User: The target is bacterial isopentenyl-diphosphate Delta-isomerase.

Target sequence: MKNTEEYLILVDEQDREVGTSEKQAAHEKALLHRAFSVFIMKGDEVLLQQRQSSKYHCGGLWTNTCCGHPRPNEETKAAAERRLHEELGFAQPLKDVGSFTYRAEFDNGLTEYEFDHVFFAEYDDQTISPNPDEVSAIEWLSVEKLKQRLKKAPEQFTPWLGLALSVLLKARGQK

Starting minibinder: GMSEKEEMIKSIEDGINSDNPYAALFEVFLYLVIRDIKFTGYEYKGNKEAYKKFLKTVIELIKKQ

Predicted structure:
Amino acid sequence: MKNTEEYLILVDEQDREVGTSEKQAAHEKALLHRAFSVFIMKGDEVLLQQRQSSKYHCGGLWTNTCCGHPRPNEETKAAAERRLHEELGFAQPLKDVGSFTYRAEFDNGLTEYEFDHVFFAEYDDQTISPNPDEVSAIEWLSVEKLKQRLKKAPEQFTPWLGLALSVLLKARGQK
Amino acid sequence: GMSEKEEMIKSIEDGINSDNPYAALFEVFLYLVIRDIKFTGYEYKGNKEAYKKFLKTVIELIKKQ
Repeated sequence: MKNTEEYLILVDEQDREVGTSEKQAAHEKALLHRAFSVFIMKGDEVLLQQRQSSKYHCGGLWTNTCCGHPRPNEETKAAAERRLHEELGFAQPLKDVGSFTYRAEFDNGLTEYEFDHVFFAEYDDQTISPNPDEVSAIEWLSVEKLKQRLKKAPEQFTPWLGLALSVLLKARGQK
Repeated sequence: GMSEKEEMIKSIEDGINSDNPYAALFEVFLYLVIRDIKFTGYEYKGNKEAYKKFLKTVIELIKKQ
């Protein structure tokens, strides 16, 4: 169901809920809010998506499998599974592997300020059916090649991807 | 030989002096995250000077470890 307004869960630096806010207002006022980042992996390869150019933030940039925000009263894991299905046409149980806080200011006057939960699952071979309203392309890419692209062309990626990937790699015991 | 700390500081300094300081960003995040060094992630797309300032701040943070 499409909403003309989307609400976010506002949190403190310990991820304790302190209120809610409309999405646009939270980004205009730089309010700290709950978010998630999903990584679906097949062996050493990460499923990346390219965000549709019309997306609210970072349109046209490459990022992890999917990202989003829980709605008020929605568990973060459930929100991550819901958005995975909505953006890519499949869902599977996800594991919370850590979190990070980040802040990024954009030229359009918006600020992302998020407490971001990182989720992981090993791909279970379901059909991937990207939603063309949200996702313009997908790509499987090894972690090693993704590191190289982040070095060579960091401007092609969302600002949170490197930090989210770092949390994933720490959880997997990787350098 | 140089320690991992000294190597990271040198890599950041090389990034600050390069044509694309954003290229060092992932390695910086990974270094800090793996070592549980507390920071708020920070990025100003399109503002190289603010980014170099952030990287200089990270150098000082690492030196204090």

All structures and binding changes here are computed predictions, not measurements. What does the binder swap K38P do?

Expert: The predicted effect is positive, and this mutant becomes the reference, the design that further swaps build on. Neither lysine nor proline at this loop position keeps steady contact with the target, but binder L30 and I34 now reach target Q174. Proline may stiffen the loop and help seat the neighboring helix.

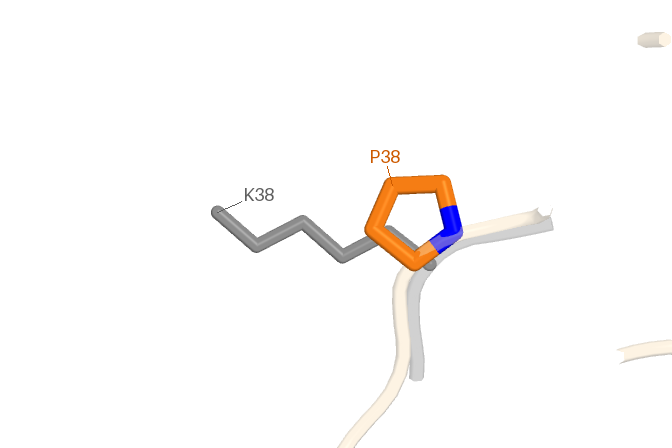
K38P, old side chain gray and new orange, with target residues, otherwise blue, too distant to appear. Here and below, any dashes link polar atoms that lie close in one sampled model; some don't hold up in repeat predictions, and the text doesn't count them.

User: What about I34L, in the binder's second helix?

Expert: It scores level with the reference, so I34 stays. Isoleucine rests against target Q174 and K175, while leucine meets K170 and Q174. These similarly sized hydrophobic side chains seem interchangeable here.

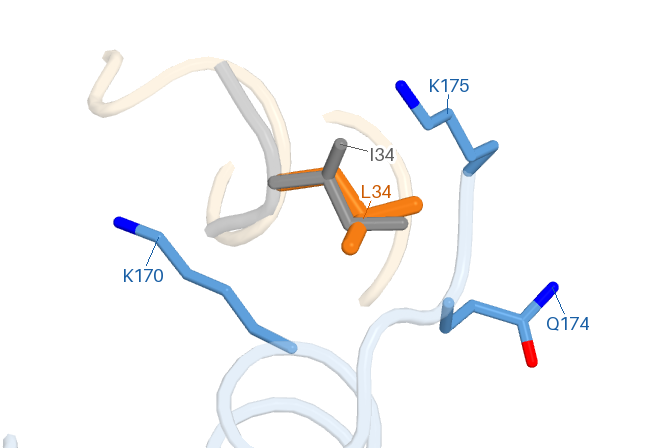
I34L beside target K170, Q174 and K175.

User: How does F29Y fare in the same helix?

Expert: It is a poorer predicted binder and is dropped. Phenylalanine lies against target G162 and L163, whereas tyrosine keeps only L163. Binder F26 also loses target L150, although binder E27 gains packing with target K151. The added hydroxyl probably fits this nonpolar patch poorly.

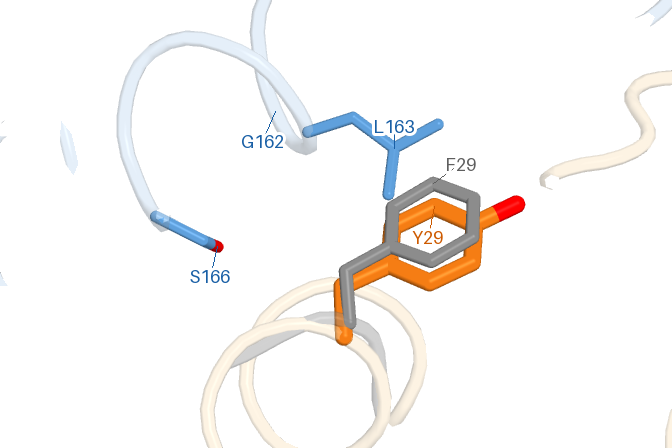
F29Y with target G162, L163 and S166.

User: And Y44S, in the binder's strand?

Expert: This mutant outperforms the reference in silico and replaces it. Both side chains only graze target E105, but binder Y42 now packs against that glutamate and hydrogen bonds to it. Removing a bulky ring may let the nearby tyrosine settle into place.

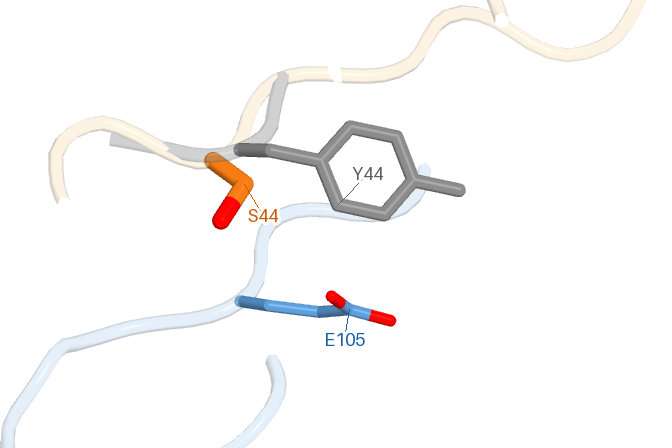
Y44S near target E105.

User: What happens with E43L next door?

Expert: The swap is computed to be unfavorable, so E43 remains. Leucine preserves the backbone hydrogen bonds to target R103 and E105 and extends the packing from target P159 to Y102 and A104. Binder A23 also reaches target K151. However, binder Y42 loses its hold on target E105, which may outweigh those gains.

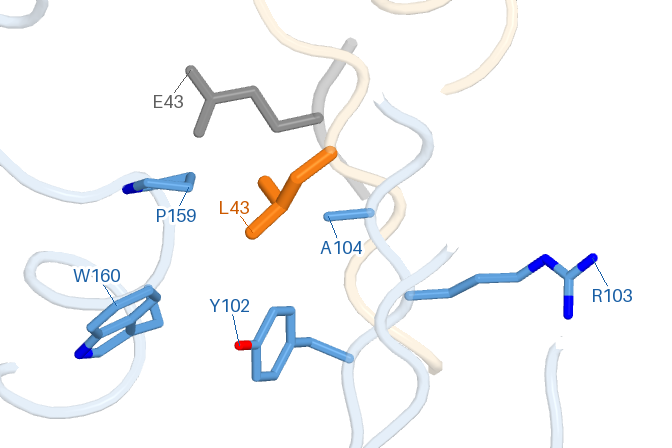
E43L among target Y102, R103, A104 and P159.

User: What does Y42D do on that strand?

Expert: It scores far below the reference and is discarded. Tyrosine lies against target R103 and E105 and hydrogen bonds to the latter, while the mutant cannot be placed reliably. Losing the ring and bringing a negative charge near E105 are plausible causes.

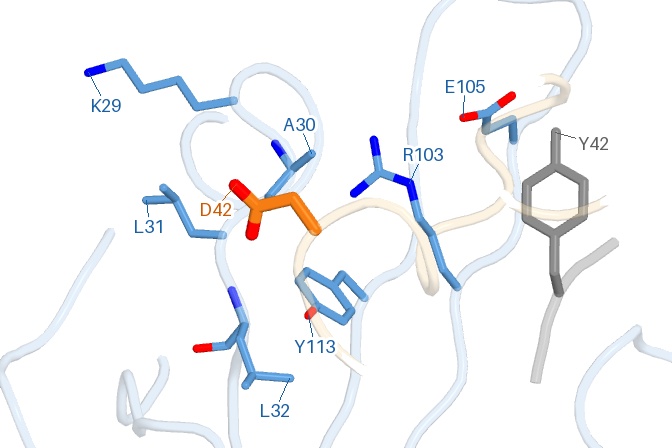
Y42D overlaid on the reference pose, near target R103, E105 and Y113.

User: How about N47R, in a binder loop?

Expert: The predicted effect is strongly negative, and N47 is kept. The asparagine has no lasting target contact, yet with arginine no dependable binding arrangement emerges. The contacts do not explain this.

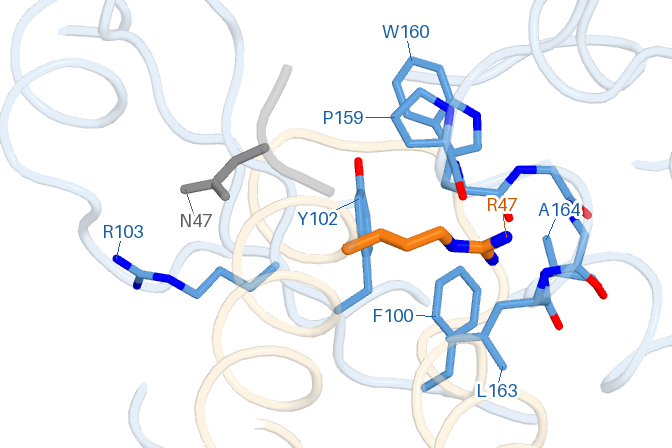
N47R superimposed on the reference pose, with target Y102, P159, W160 and L163.

User: Back in the second helix, what about F26G?

Expert: It is a far poorer predicted binder, so F26 stays. The ring nestles among target K147, L150, G162, L165 and L169, and without it the binder's placement is uncertain. Glycine probably leaves this largely hydrophobic patch uncovered and may also loosen the helix.

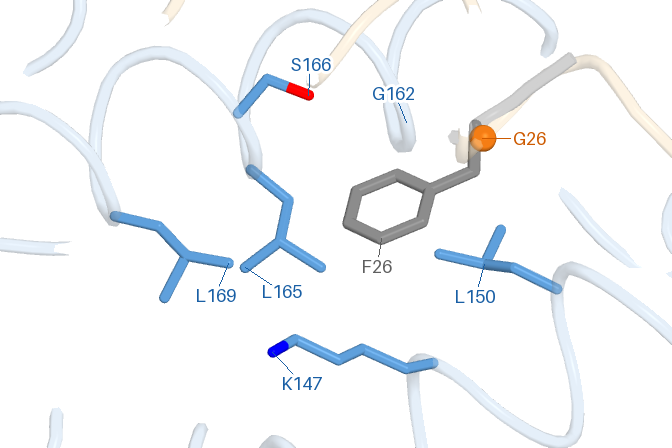
F26G laid over the reference pose, with target K147, L150, G162, L165 and L169.

User: What comes of T40S, just before the strand?

Expert: It underperforms in silico and is set aside. Threonine touches target T101 and Y102, while serine holds neither. Binder G41 loses its backbone hydrogen bonds to target T101 and R103, binder Y42 loses its hydrogen bond to target E105, and binder E43 approaches that same negative charge. New contacts from binder F29 and V33 apparently cannot compensate. Threonine's methyl group may help align the strand.

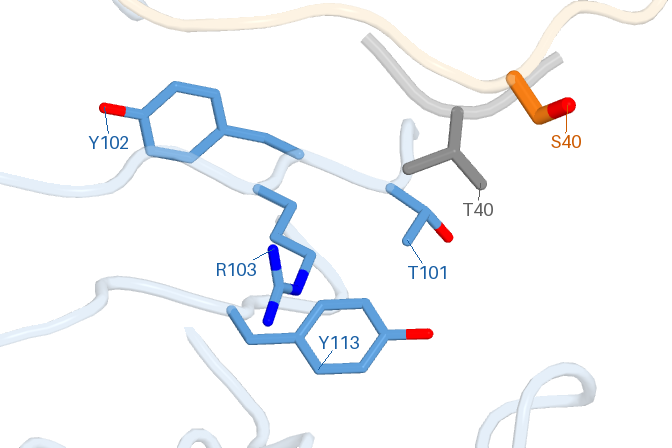
T40S beside target T101, Y102 and R103.

User: And F39Y, in the same loop?

Expert: This is computed to be highly unfavorable, leaving the reference unchanged. Either ring contacts target L163, and binder F29 gains target G162. But binder T40 loses target T101 and Y102, and binder G41 loses its backbone bond to T101. Accommodating the hydroxyl seems to displace the start of the strand.

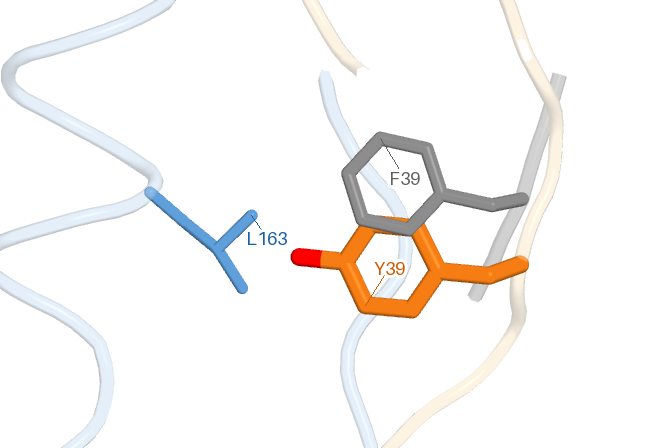
F39Y next to target L163.

User: How does V33Y do, in the second helix?

Expert: It scores far below the reference, so valine stays. Tyrosine retains valine's packing with target S166, V167 and K170 and adds hydrogen bonds to target S99 and K170. Those contacts do not account for the drop, though the large ring may strain a site suited to a small side chain.

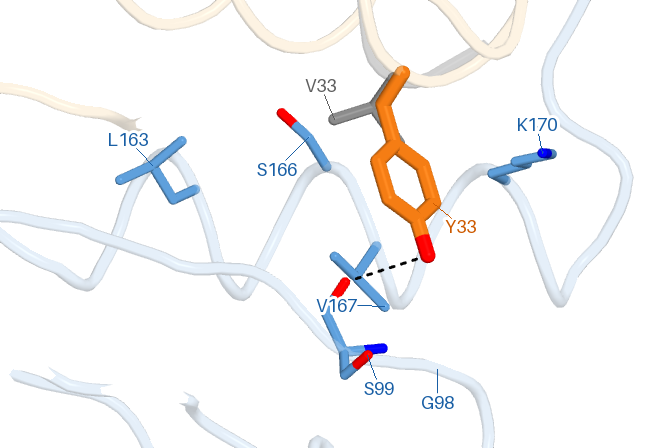
V33Y with target S99, S166, V167 and K170.

User: What about E43R on the strand?

Expert: The predicted effect is neutral, and the swap is not adopted. Arginine keeps the backbone bonds to target R103 and E105 and the contact with P159, adding a hydrogen bond to the backbone of target P154. Together with E43L, this suggests that a long polar side chain of either charge suits the position.

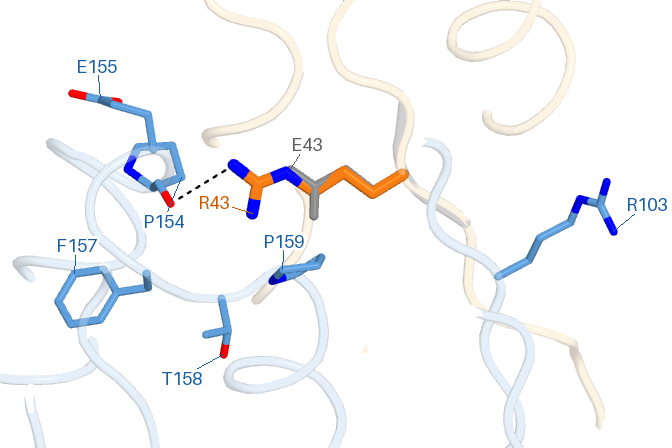
E43R near target R103, P154 and P159.

User: What does Y22Q do, early in the second helix?

Expert: It gives a better predicted binder, which becomes the reference. Glutamine leans on target P154 just as tyrosine does, and binder E27 gains packing against target K151. The aromatic ring appears unnecessary, and a slimmer side chain may let the helix sit more comfortably.

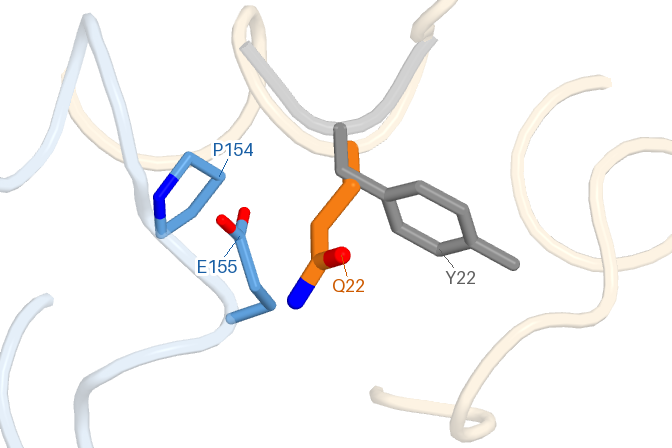
Y22Q beside target P154 and E155.

User: How does the loop swap N47R behave with Q22 present?

Expert: Again it underperforms heavily in silico and is rejected. N47 still makes no persistent target contact, and the mutant again lacks a trustworthy placement. Asparagine might support the binder's own loop shape, but the contacts cannot establish that.

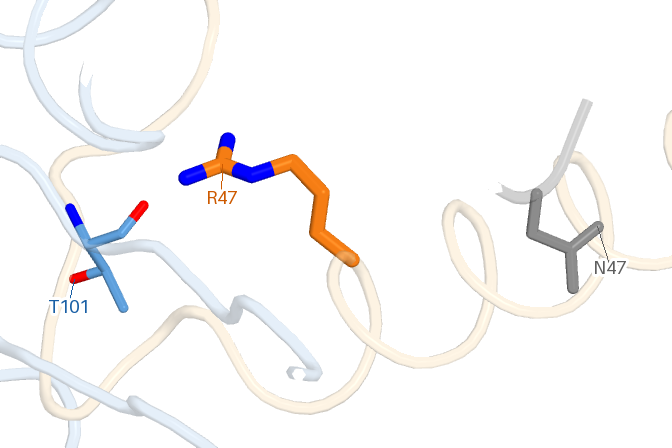
N47R overlaid on the reference pose, near target T101.

User: And A24V, in the second helix?

Expert: It scores about the same as the reference, which keeps A24. Neither residue steadily engages the target. Elsewhere, binder K45 gains packing and a salt bridge with target E105, while binder E27 loses packing with target K151, changes that may offset each other.

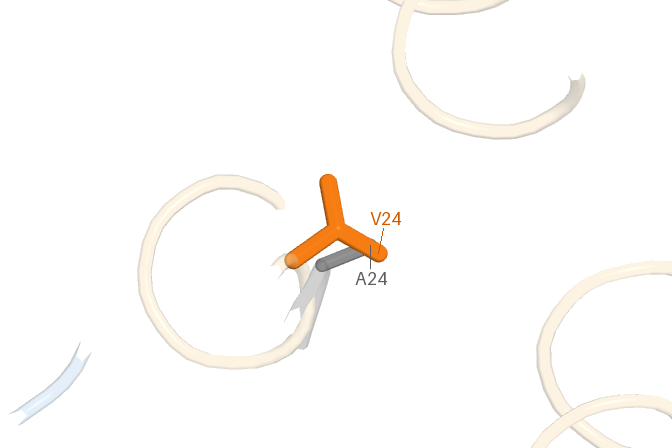
A24V, with no target residue near enough to show.

User: What is the effect of I34N?

Expert: The predicted effect is negative, so I34 is retained. Isoleucine sits against target Q174 and K175, whereas asparagine only brushes them and K170. Binder L30 also loses target L169 and Q174. Since leucine is tolerated, this end of the helix seems to need hydrophobic bulk more than one exact shape.

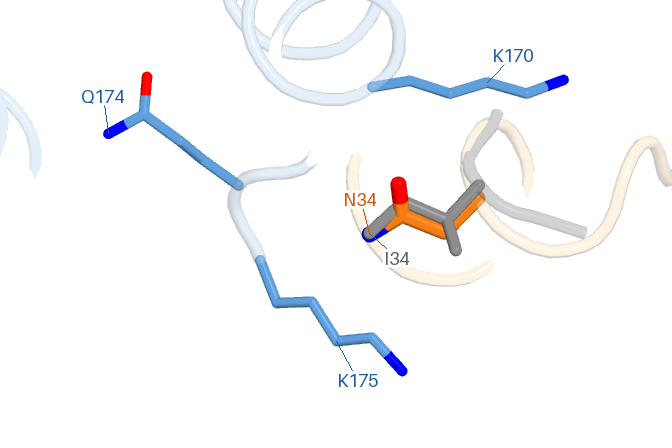
I34N with target K170, Q174 and K175.

User: How about E27D, along the same helix?

Expert: It is computed to be neutral, and E27 stays. Aspartate gives up glutamate's packing against target K151 but preserves the salt bridge, suggesting that the shorter acid reaches far enough.

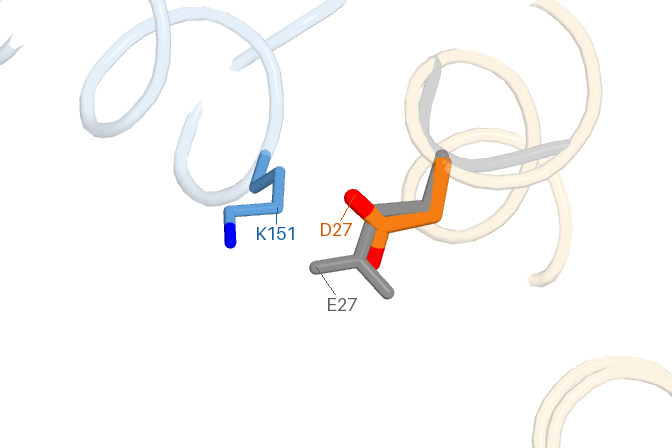
E27D facing target K151.

User: What happens with F26N?

Expert: The mutant scores below the reference and is not kept. Phenylalanine contacts target K147, L150, G162 and L165, but asparagine reaches only L150, and binder E27 loses packing with target K151. Like glycine, this small polar residue probably cannot cover the patch that the ring fills.

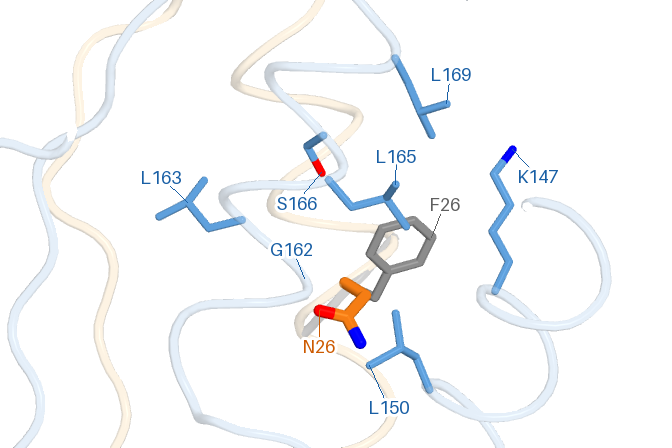
F26N among target K147, L150, G162 and L165.

User: And F39K, in the loop before the strand?

Expert: It is a much poorer predicted binder, so F39 remains. Phenylalanine rests on target L163, while the lysine mutant has no reliable docked position. Taken with F39Y, this suggests that the site tolerates neither a charge nor an added hydroxyl.

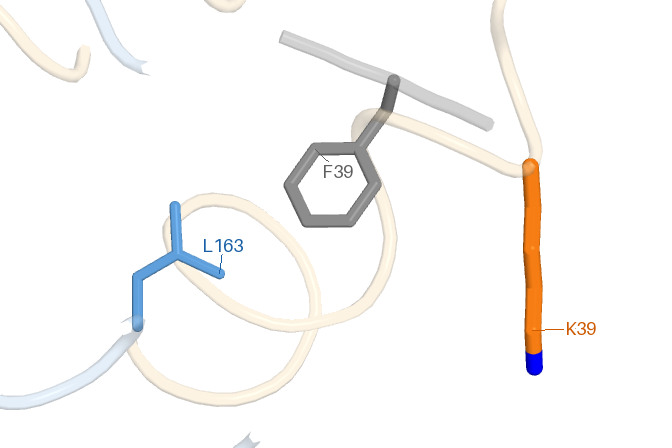
F39K superimposed on the reference pose, beside target L163.

User: Which design is best overall, and what does this target want from a binder?

Expert: The best design carries K38P, Y44S and Y22Q. It is a far better predicted binder than the starting one, with a confidently modelled interface.

Final sequence: GMSEKEEMIKSIEDGINSDNPQAALFEVFLYLVIRDIPFTGYESKGNKEAYKKFLKTVIELIKKQ

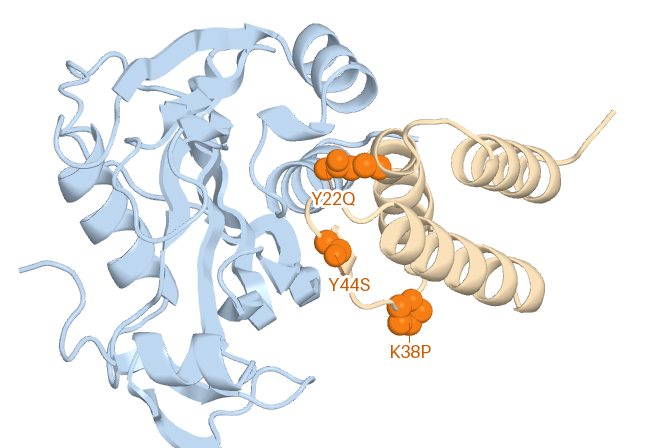
The final complex, target pale blue and binder pale orange, with side chains changed by Y22Q, K38P and Y44S as orange spheres.

The predictions favor a binder helix with a hydrophobic face against the target's helices. That means a large nonpolar ring at binder 26 for the patch around target L150 and L165, phenylalanine at 29 for target L163, compact valine at 33, and isoleucine or leucine at 34. Either acid at binder 27 pairs with target K151. Binder L30 adds packing and D36 forms a salt bridge with target K170, though neither is tested by a swap.

They also favor a strand whose backbone, at binder G41 and E43, pairs with target T101, R103 and E105. Binder F39, T40 and Y42 appear to support that pairing, and position 43 accepts glutamate or arginine. The gains come from around these anchors: proline at 38 and smaller polar residues in place of tyrosine at 22 and 44.

The swaps to avoid, by these predictions, are those that shrink binder F26, T40 or Y42, add polarity at 29, 34 or 39, or put a bulky ring at 33, leucine at 43 or arginine at 47.